A binder at this site on a bacterial GxxExxY protein has to satisfy several kinds of chemistry at once. A strand edge and the end of a helix offer backbone groups for hydrogen bonding, aliphatic side chains need cover from water, and nearby lysines call for polar partners.

Target sequence: MEEKILYKDESYELVGCAYRVFNSLGYGDHERIYGNAYVIELEEKGFKFKRELCCRRFHKGKQVGKYFLDFLVKKEHHIVVELKVGREIHLRFKKQVLQYLQATGIRLGIIFLFSPSGVVFERIIL

Starting nanobody: QVQLVESGGGLVQAGGSLRLSCAASGSISNIFARGWYRQAPGKQRELVAAIIGKGLLIYADSVKGRFTISRDNAKNTVYLQMNSLKPGDTAVYYCNLEKKEGSRWVDYWGQGTQVTVSS

All structures came from modelling, and each effect on binding was a prediction drawn from them, with nothing measured. Residues are numbered sequentially along each chain, not by an antibody scheme. Every substitution was made in the nanobody, on the template, meaning the best design so far and initially the starting sequence.

## Variant 1: F32L/W105Y

Phe32 in CDR1 lay against target His78 and Ile106. Trp105 in CDR3 covered target Lys74 and His78 and hydrogen-bonded to the Glu76 backbone. With both replaced, the nanobody was predicted to bind far more weakly. No reliable pose emerged, though the smaller side chains may have left the patch around target His78 poorly covered.

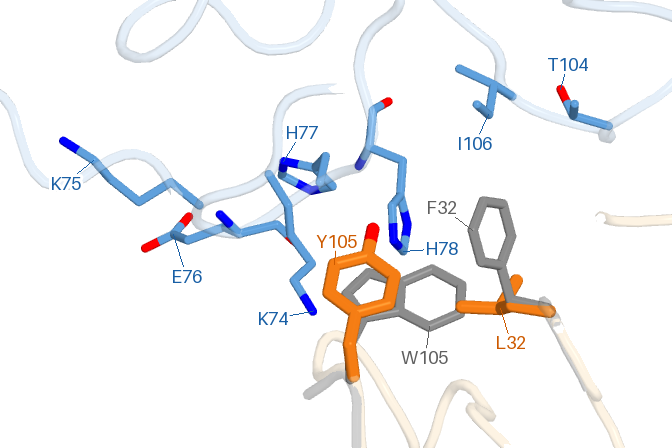
F32L/W105Y laid onto the template's pose, with old side chains gray, new ones orange and target residues, including Lys74, His78 and Ile106, blue. Throughout, dashed lines are the polar contacts of just the one model drawn; a bond that most other predictions lack is treated as absent in the text.

## Variant 2: F32Y/K54H

This pair added a hydroxyl to Phe32, beside target His78 and Ile106, and replaced CDR2's Lys54, whose backbone bonded to that of target Ala103. Predicted binding was much worse, and the nanobody could not be placed with confidence. Burying a hydroxyl could have been costly, but the histidine may equally have been responsible.

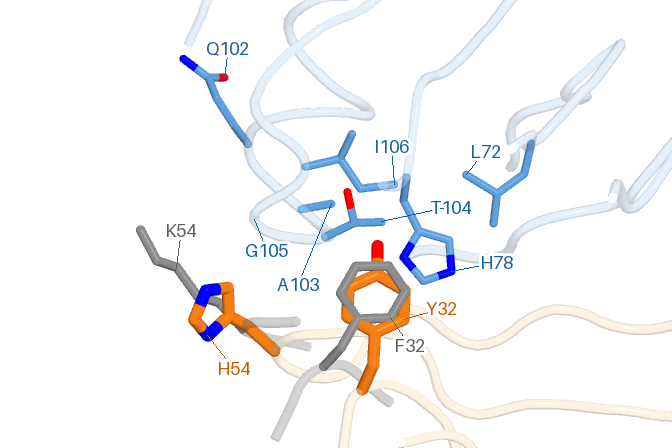
F32Y/K54H near target His78, Gln102, Ala103 and Ile106.

## Variant 3: F32T/L57Y

Threonine replaced the ring against target His78 and Ile106, and tyrosine replaced Leu57, which touched target Phe58 and shared a backbone hydrogen bond with Arg56. The variant was predicted to bind far worse. It gave no trustworthy contacts, so lost hydrophobic cover at position 32 is only a plausible explanation.

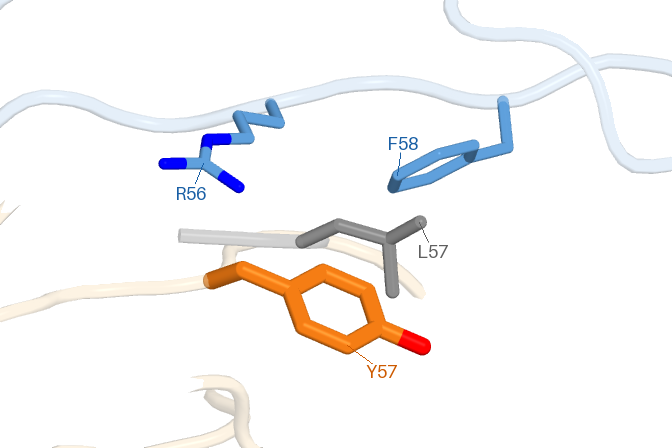
L57Y beside target Arg56 and Phe58.

## Variant 4: I52M/G53F

In CDR2, Ile52 rested on target Thr104, while Gly53 only grazed Ala103 and Thr104. Methionine and phenylalanine here were predicted to weaken binding greatly, and the pose was uncertain. A phenyl ring may not fit so close to the helix end, or the loop may need glycine's backbone freedom.

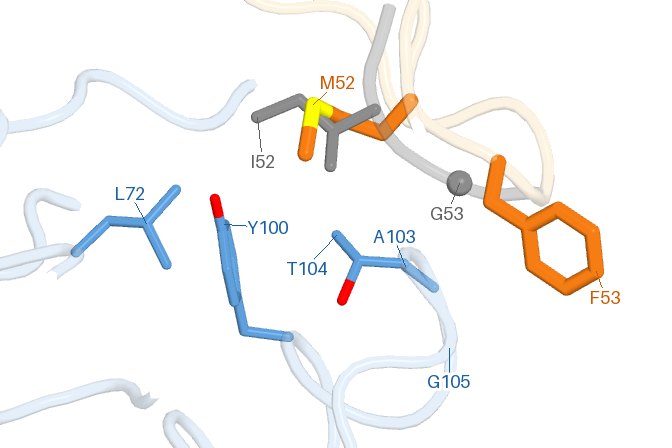
I52M/G53F near target Leu72, Ala103 and Thr104.

## Variant 5: K54R/Y59W

Lys54 held target Ala103 through its backbone, while Tyr59 made a backbone hydrogen bond with target Cys54 and leaned on Arg56. With arginine and tryptophan, the nanobody was predicted to bind more tightly and became the template.

Both backbone bonds survived. Arg54 added a hydrogen bond to the target's Gln102 backbone, and Trp59 reached target Phe58 as well as Arg56. Meanwhile Leu57 lost its hydrogen bond and its packing, and the nanobody's Ile58 came off target Cys55. Guanidinium suits the free carbonyls at a helix end and indole offers a broad face, so either or both could have outweighed those losses.

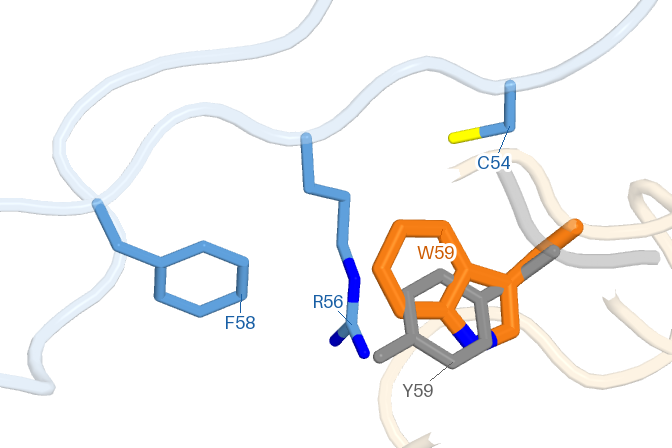
Y59W with target Cys54, Arg56 and Phe58.

## Variant 6: L57A/I58V

Leu57 now only skimmed target residues 54 to 56, and Ile58 sat on target Leu53. Shortening both gave better predicted binding, and this design was carried forward. Val58 kept the Leu53 contact, Ala57 remained peripheral, and Glu98 in CDR3 gained a salt bridge to target Lys50. Trimming underused bulk perhaps let the nanobody settle more comfortably against the strand.

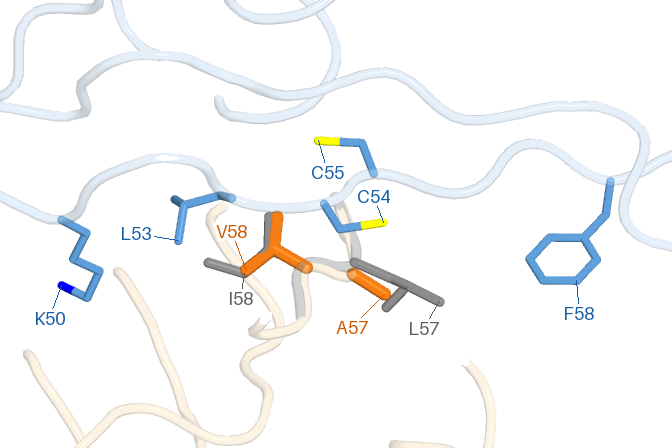
L57A/I58V near target Lys50, Leu53, Cys54 and Cys55.

## Variant 7: V58I/W105Y

Val58, on target Leu53, returned to isoleucine, and tyrosine replaced Trp105, the partner of target Lys74, Glu76 and His78. The result was predicted to bind much more weakly than the template.

Tyr105 kept His78 but lost the Lys74 packing and the bond to the Glu76 backbone. Phe32 also lost a contact with target Leu72, and Glu98 its bridge to Lys50. Ile58 added target Cys55, and the nanobody's Tyr37 and Leu47 engaged Lys50, apparently without compensating. The missing indole is a likely cause, although isoleucine may have contributed.

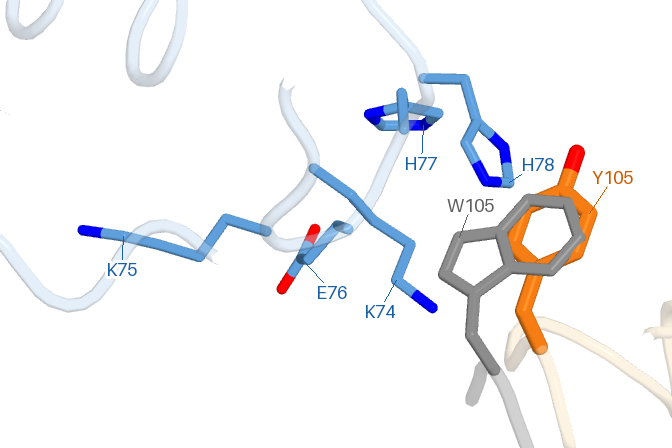
W105Y beside target Lys74, Glu76 and His78.

## Variant 8: I52L/A57P

Leucine replaced Ile52, which pressed on target Thr104, and proline replaced Ala57, which hardly reached target Cys54 and Cys55. This variant was predicted to bind better and took over as the template. Neither new residue made more than glancing contact, but Trp59 now packed against target Cys54. The contacts explain little here; proline may have steadied the backbone next to the target strand.

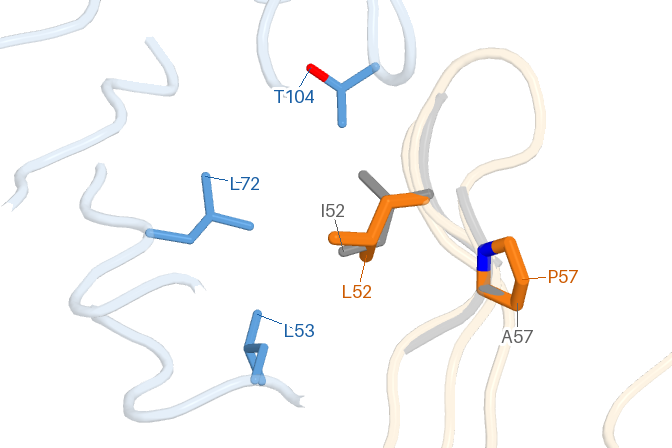
I52L/A57P with target Leu53, Leu72 and Thr104.

## Variant 9: G53Y/L56V

Gly53, at the fringe of target Ala103 and Thr104, became tyrosine, and Leu56, which lay directly on both, became valine. Modelled binding fell sharply, with no dependable pose. As in variant 4, a ring at position 53 may have crowded the helix, while valine may have been too short to cover it.

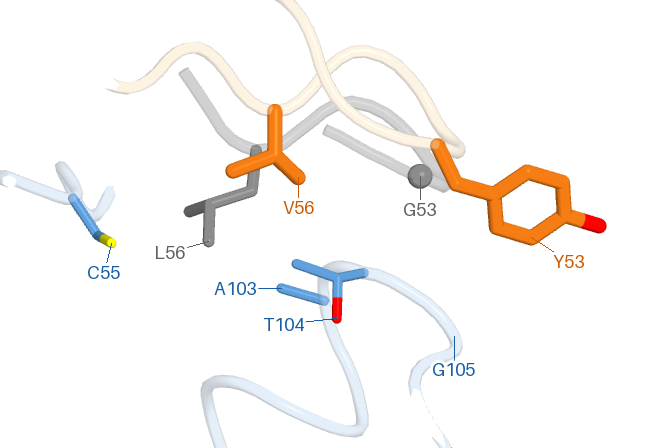
G53Y/L56V near target Cys55, Ala103 and Thr104.

## Variant 10: F32Q/R54S

In this template, Phe32 touched target Leu72, His78 and Ile106, while Arg54 bonded to the target backbone at Gln102 and Ala103 and lay over Gly105. The glutamine and serine variant was predicted to bind far worse. Its placement was unresolved, but glutamine would suit a largely nonpolar patch poorly, and serine lacks arginine's reach.

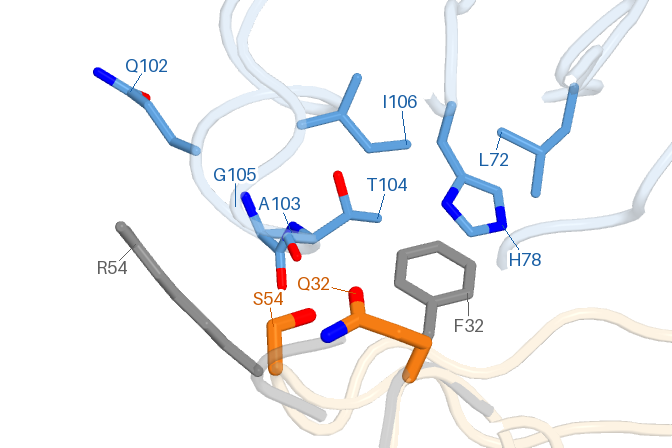
F32Q/R54S laid onto the template's pose, near target Leu72, His78, Gln102 and Ile106.

## Variant 11: F32Y/R54K

Tyrosine kept a ring at the position facing target Leu72, His78 and Ile106, and lysine kept the charge where arginine had bonded to target Gln102. Much weaker binding was predicted, without a convincing pose. Aromaticity and charge alone seemed insufficient, with the added hydroxyl, the lost guanidinium or both at fault.

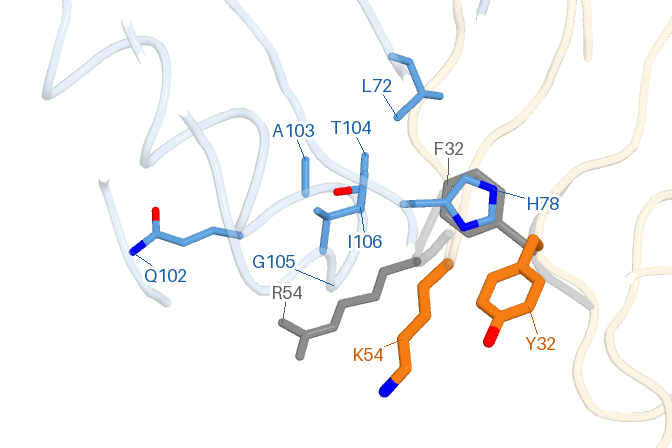
F32Y/R54K superimposed on the template's pose, with target His78, Gln102, Gly105 and Ile106.

## Variant 12: L52Y/W59Q

Leu52 sat loosely among target Leu53, Leu72, Ala103 and Thr104, and Trp59 lay along target Cys54 and Arg56. With tyrosine and glutamine in their places, the nanobody was predicted to bind far more weakly. No firm model resulted. Tyrosine may have overfilled the space, and glutamine could keep a backbone bond but hardly supply the indole's surface.

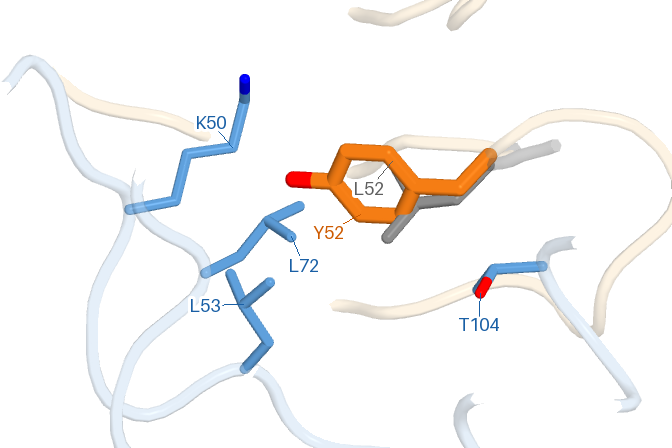
L52Y laid onto the template's pose among target Lys50, Leu53, Leu72 and Thr104.

## Variant 13: F32D/D107L

Aspartate replaced Phe32 opposite target Leu72, His78 and Ile106, and leucine replaced CDR3's Asp107, which formed a salt bridge with target Lys74. Predicted binding was far worse and the geometry unreliable. The pair probably mismatched both sites, bringing charge to aliphatic side chains while taking it from a lysine.

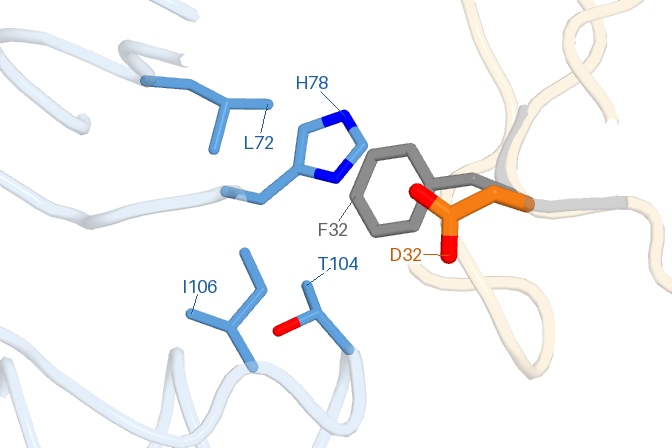
F32D overlaid on the template's pose, beside target Leu72, His78 and Ile106.

## Variant 14: F32N/G55M

Phe32, on that same patch, became asparagine, and Gly55, which just brushed target Ala103, became methionine. The variant was predicted to bind much worse and yielded no credible complex. A small amide would replace the ring poorly, and losing glycine might have strained the CDR2 turn.

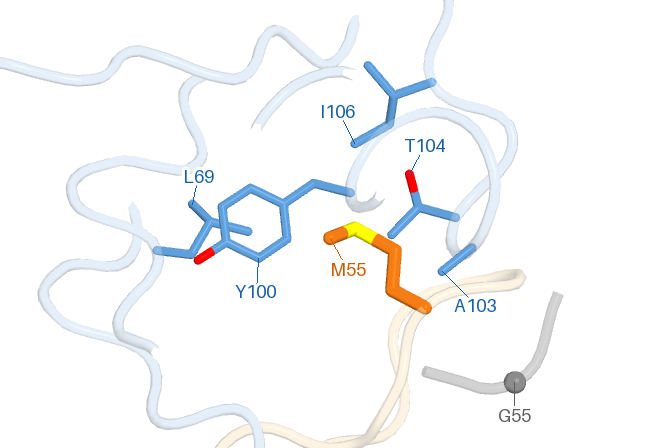
G55M laid onto the template's pose, near target Tyr100, Ala103 and Thr104.

## Variant 15: R54K/V58I

These substitutions restored two starting residues, removing Arg54 from target Gln102, Ala103 and Gly105, and Val58 from target Leu53. The reverted nanobody was predicted to bind far more weakly than the template.

Lys54 retained only the backbone bond to Ala103, while Ile58 still touched Leu53. Trp59 stopped packing against target Cys54, and framework Phe67 lost a backbone hydrogen bond to target Arg56. This supports a role for arginine at the helix end, but V58I also featured in variant 7, and its extra bulk may have shifted the fit along the strand.

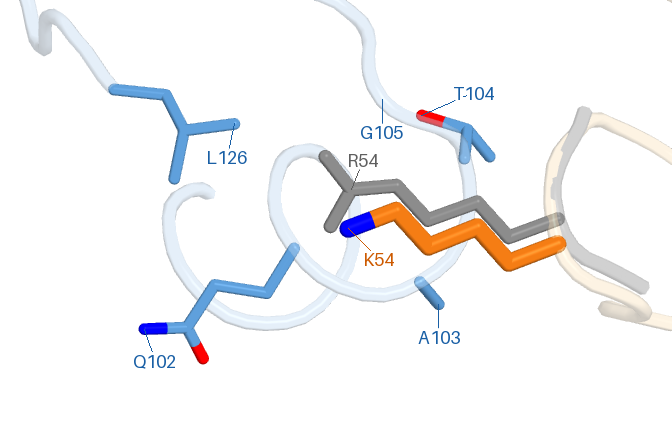
R54K beside target Gln102, Ala103 and Gly105.

## Variant 16: W59Y/E98Y

Tyrosines replaced Trp59, on target Cys54 and Arg56, and Glu98, which formed a salt bridge with target Lys74 and a hydrogen bond with His78. Binding was predicted to be much weaker, with no well-defined pose. Tyr59 had been compatible with the starting interface, so suspicion falls more on the lost carboxylate, though neither substitution was tested alone.

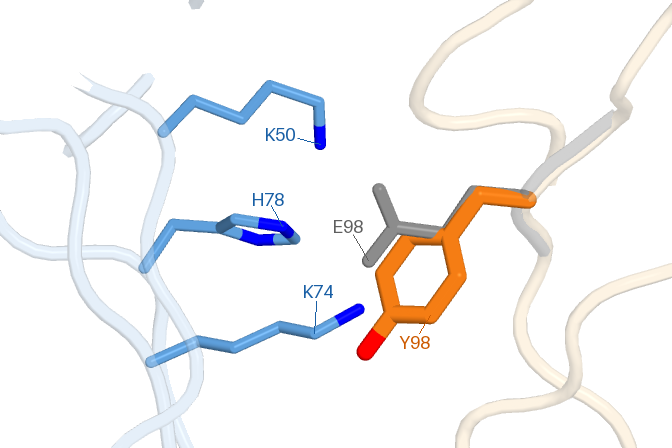
E98Y laid onto the template's pose, with target Lys50, Lys74 and His78.

## What the target wants from a binder

The best design was variant 8, carrying I52L/K54R/L57P/I58V/Y59W. It was predicted to bind far more tightly than the starting nanobody, through a confidently modelled interface.

Final sequence: QVQLVESGGGLVQAGGSLRLSCAASGSISNIFARGWYRQAPGKQRELVAAILGRGLPVWADSVKGRFTISRDNAKNTVYLQMNSLKPGDTAVYYCNLEKKEGSRWVDYWGQGTQVTVSS

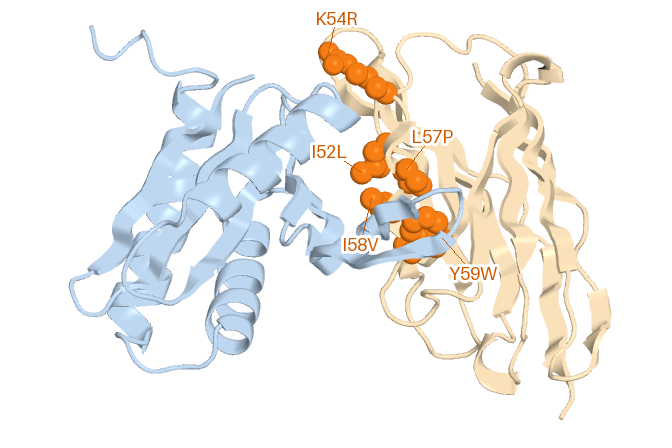
The final complex, with the target pale blue, the nanobody pale orange and side chains that differ from the start as orange spheres.

Because substitutions came in pairs, preferences at single positions remain inferences. In CDR2, the predictions favored Arg54 bonding to the backbone at the target's helix end, Leu56 covering target Ala103 and Thr104, and Trp59 pairing with the strand at target Cys54 while lying against Arg56. Around these they favored modest nonpolar side chains: Leu52, Pro57 and Val58, the last resting on target Leu53.

Outside CDR2, they favored keeping the original chemistry. Phe32 supplied a plain aromatic ring for target Leu72, His78 and Ile106, Trp105 combined packing with a hydrogen bond to the target's Glu76 backbone, and Glu98 and Asp107 met target Lys74 with negative charge.

The predictions argued against smaller or more polar residues at nanobody position 32, bulky replacements for Gly53 or Gly55, shrinking either interface tryptophan, and removing either CDR3 carboxylate that met the lysine. Even conservative exchanges deserve caution, since lysine for Arg54 together with isoleucine for Val58 carried a large predicted cost.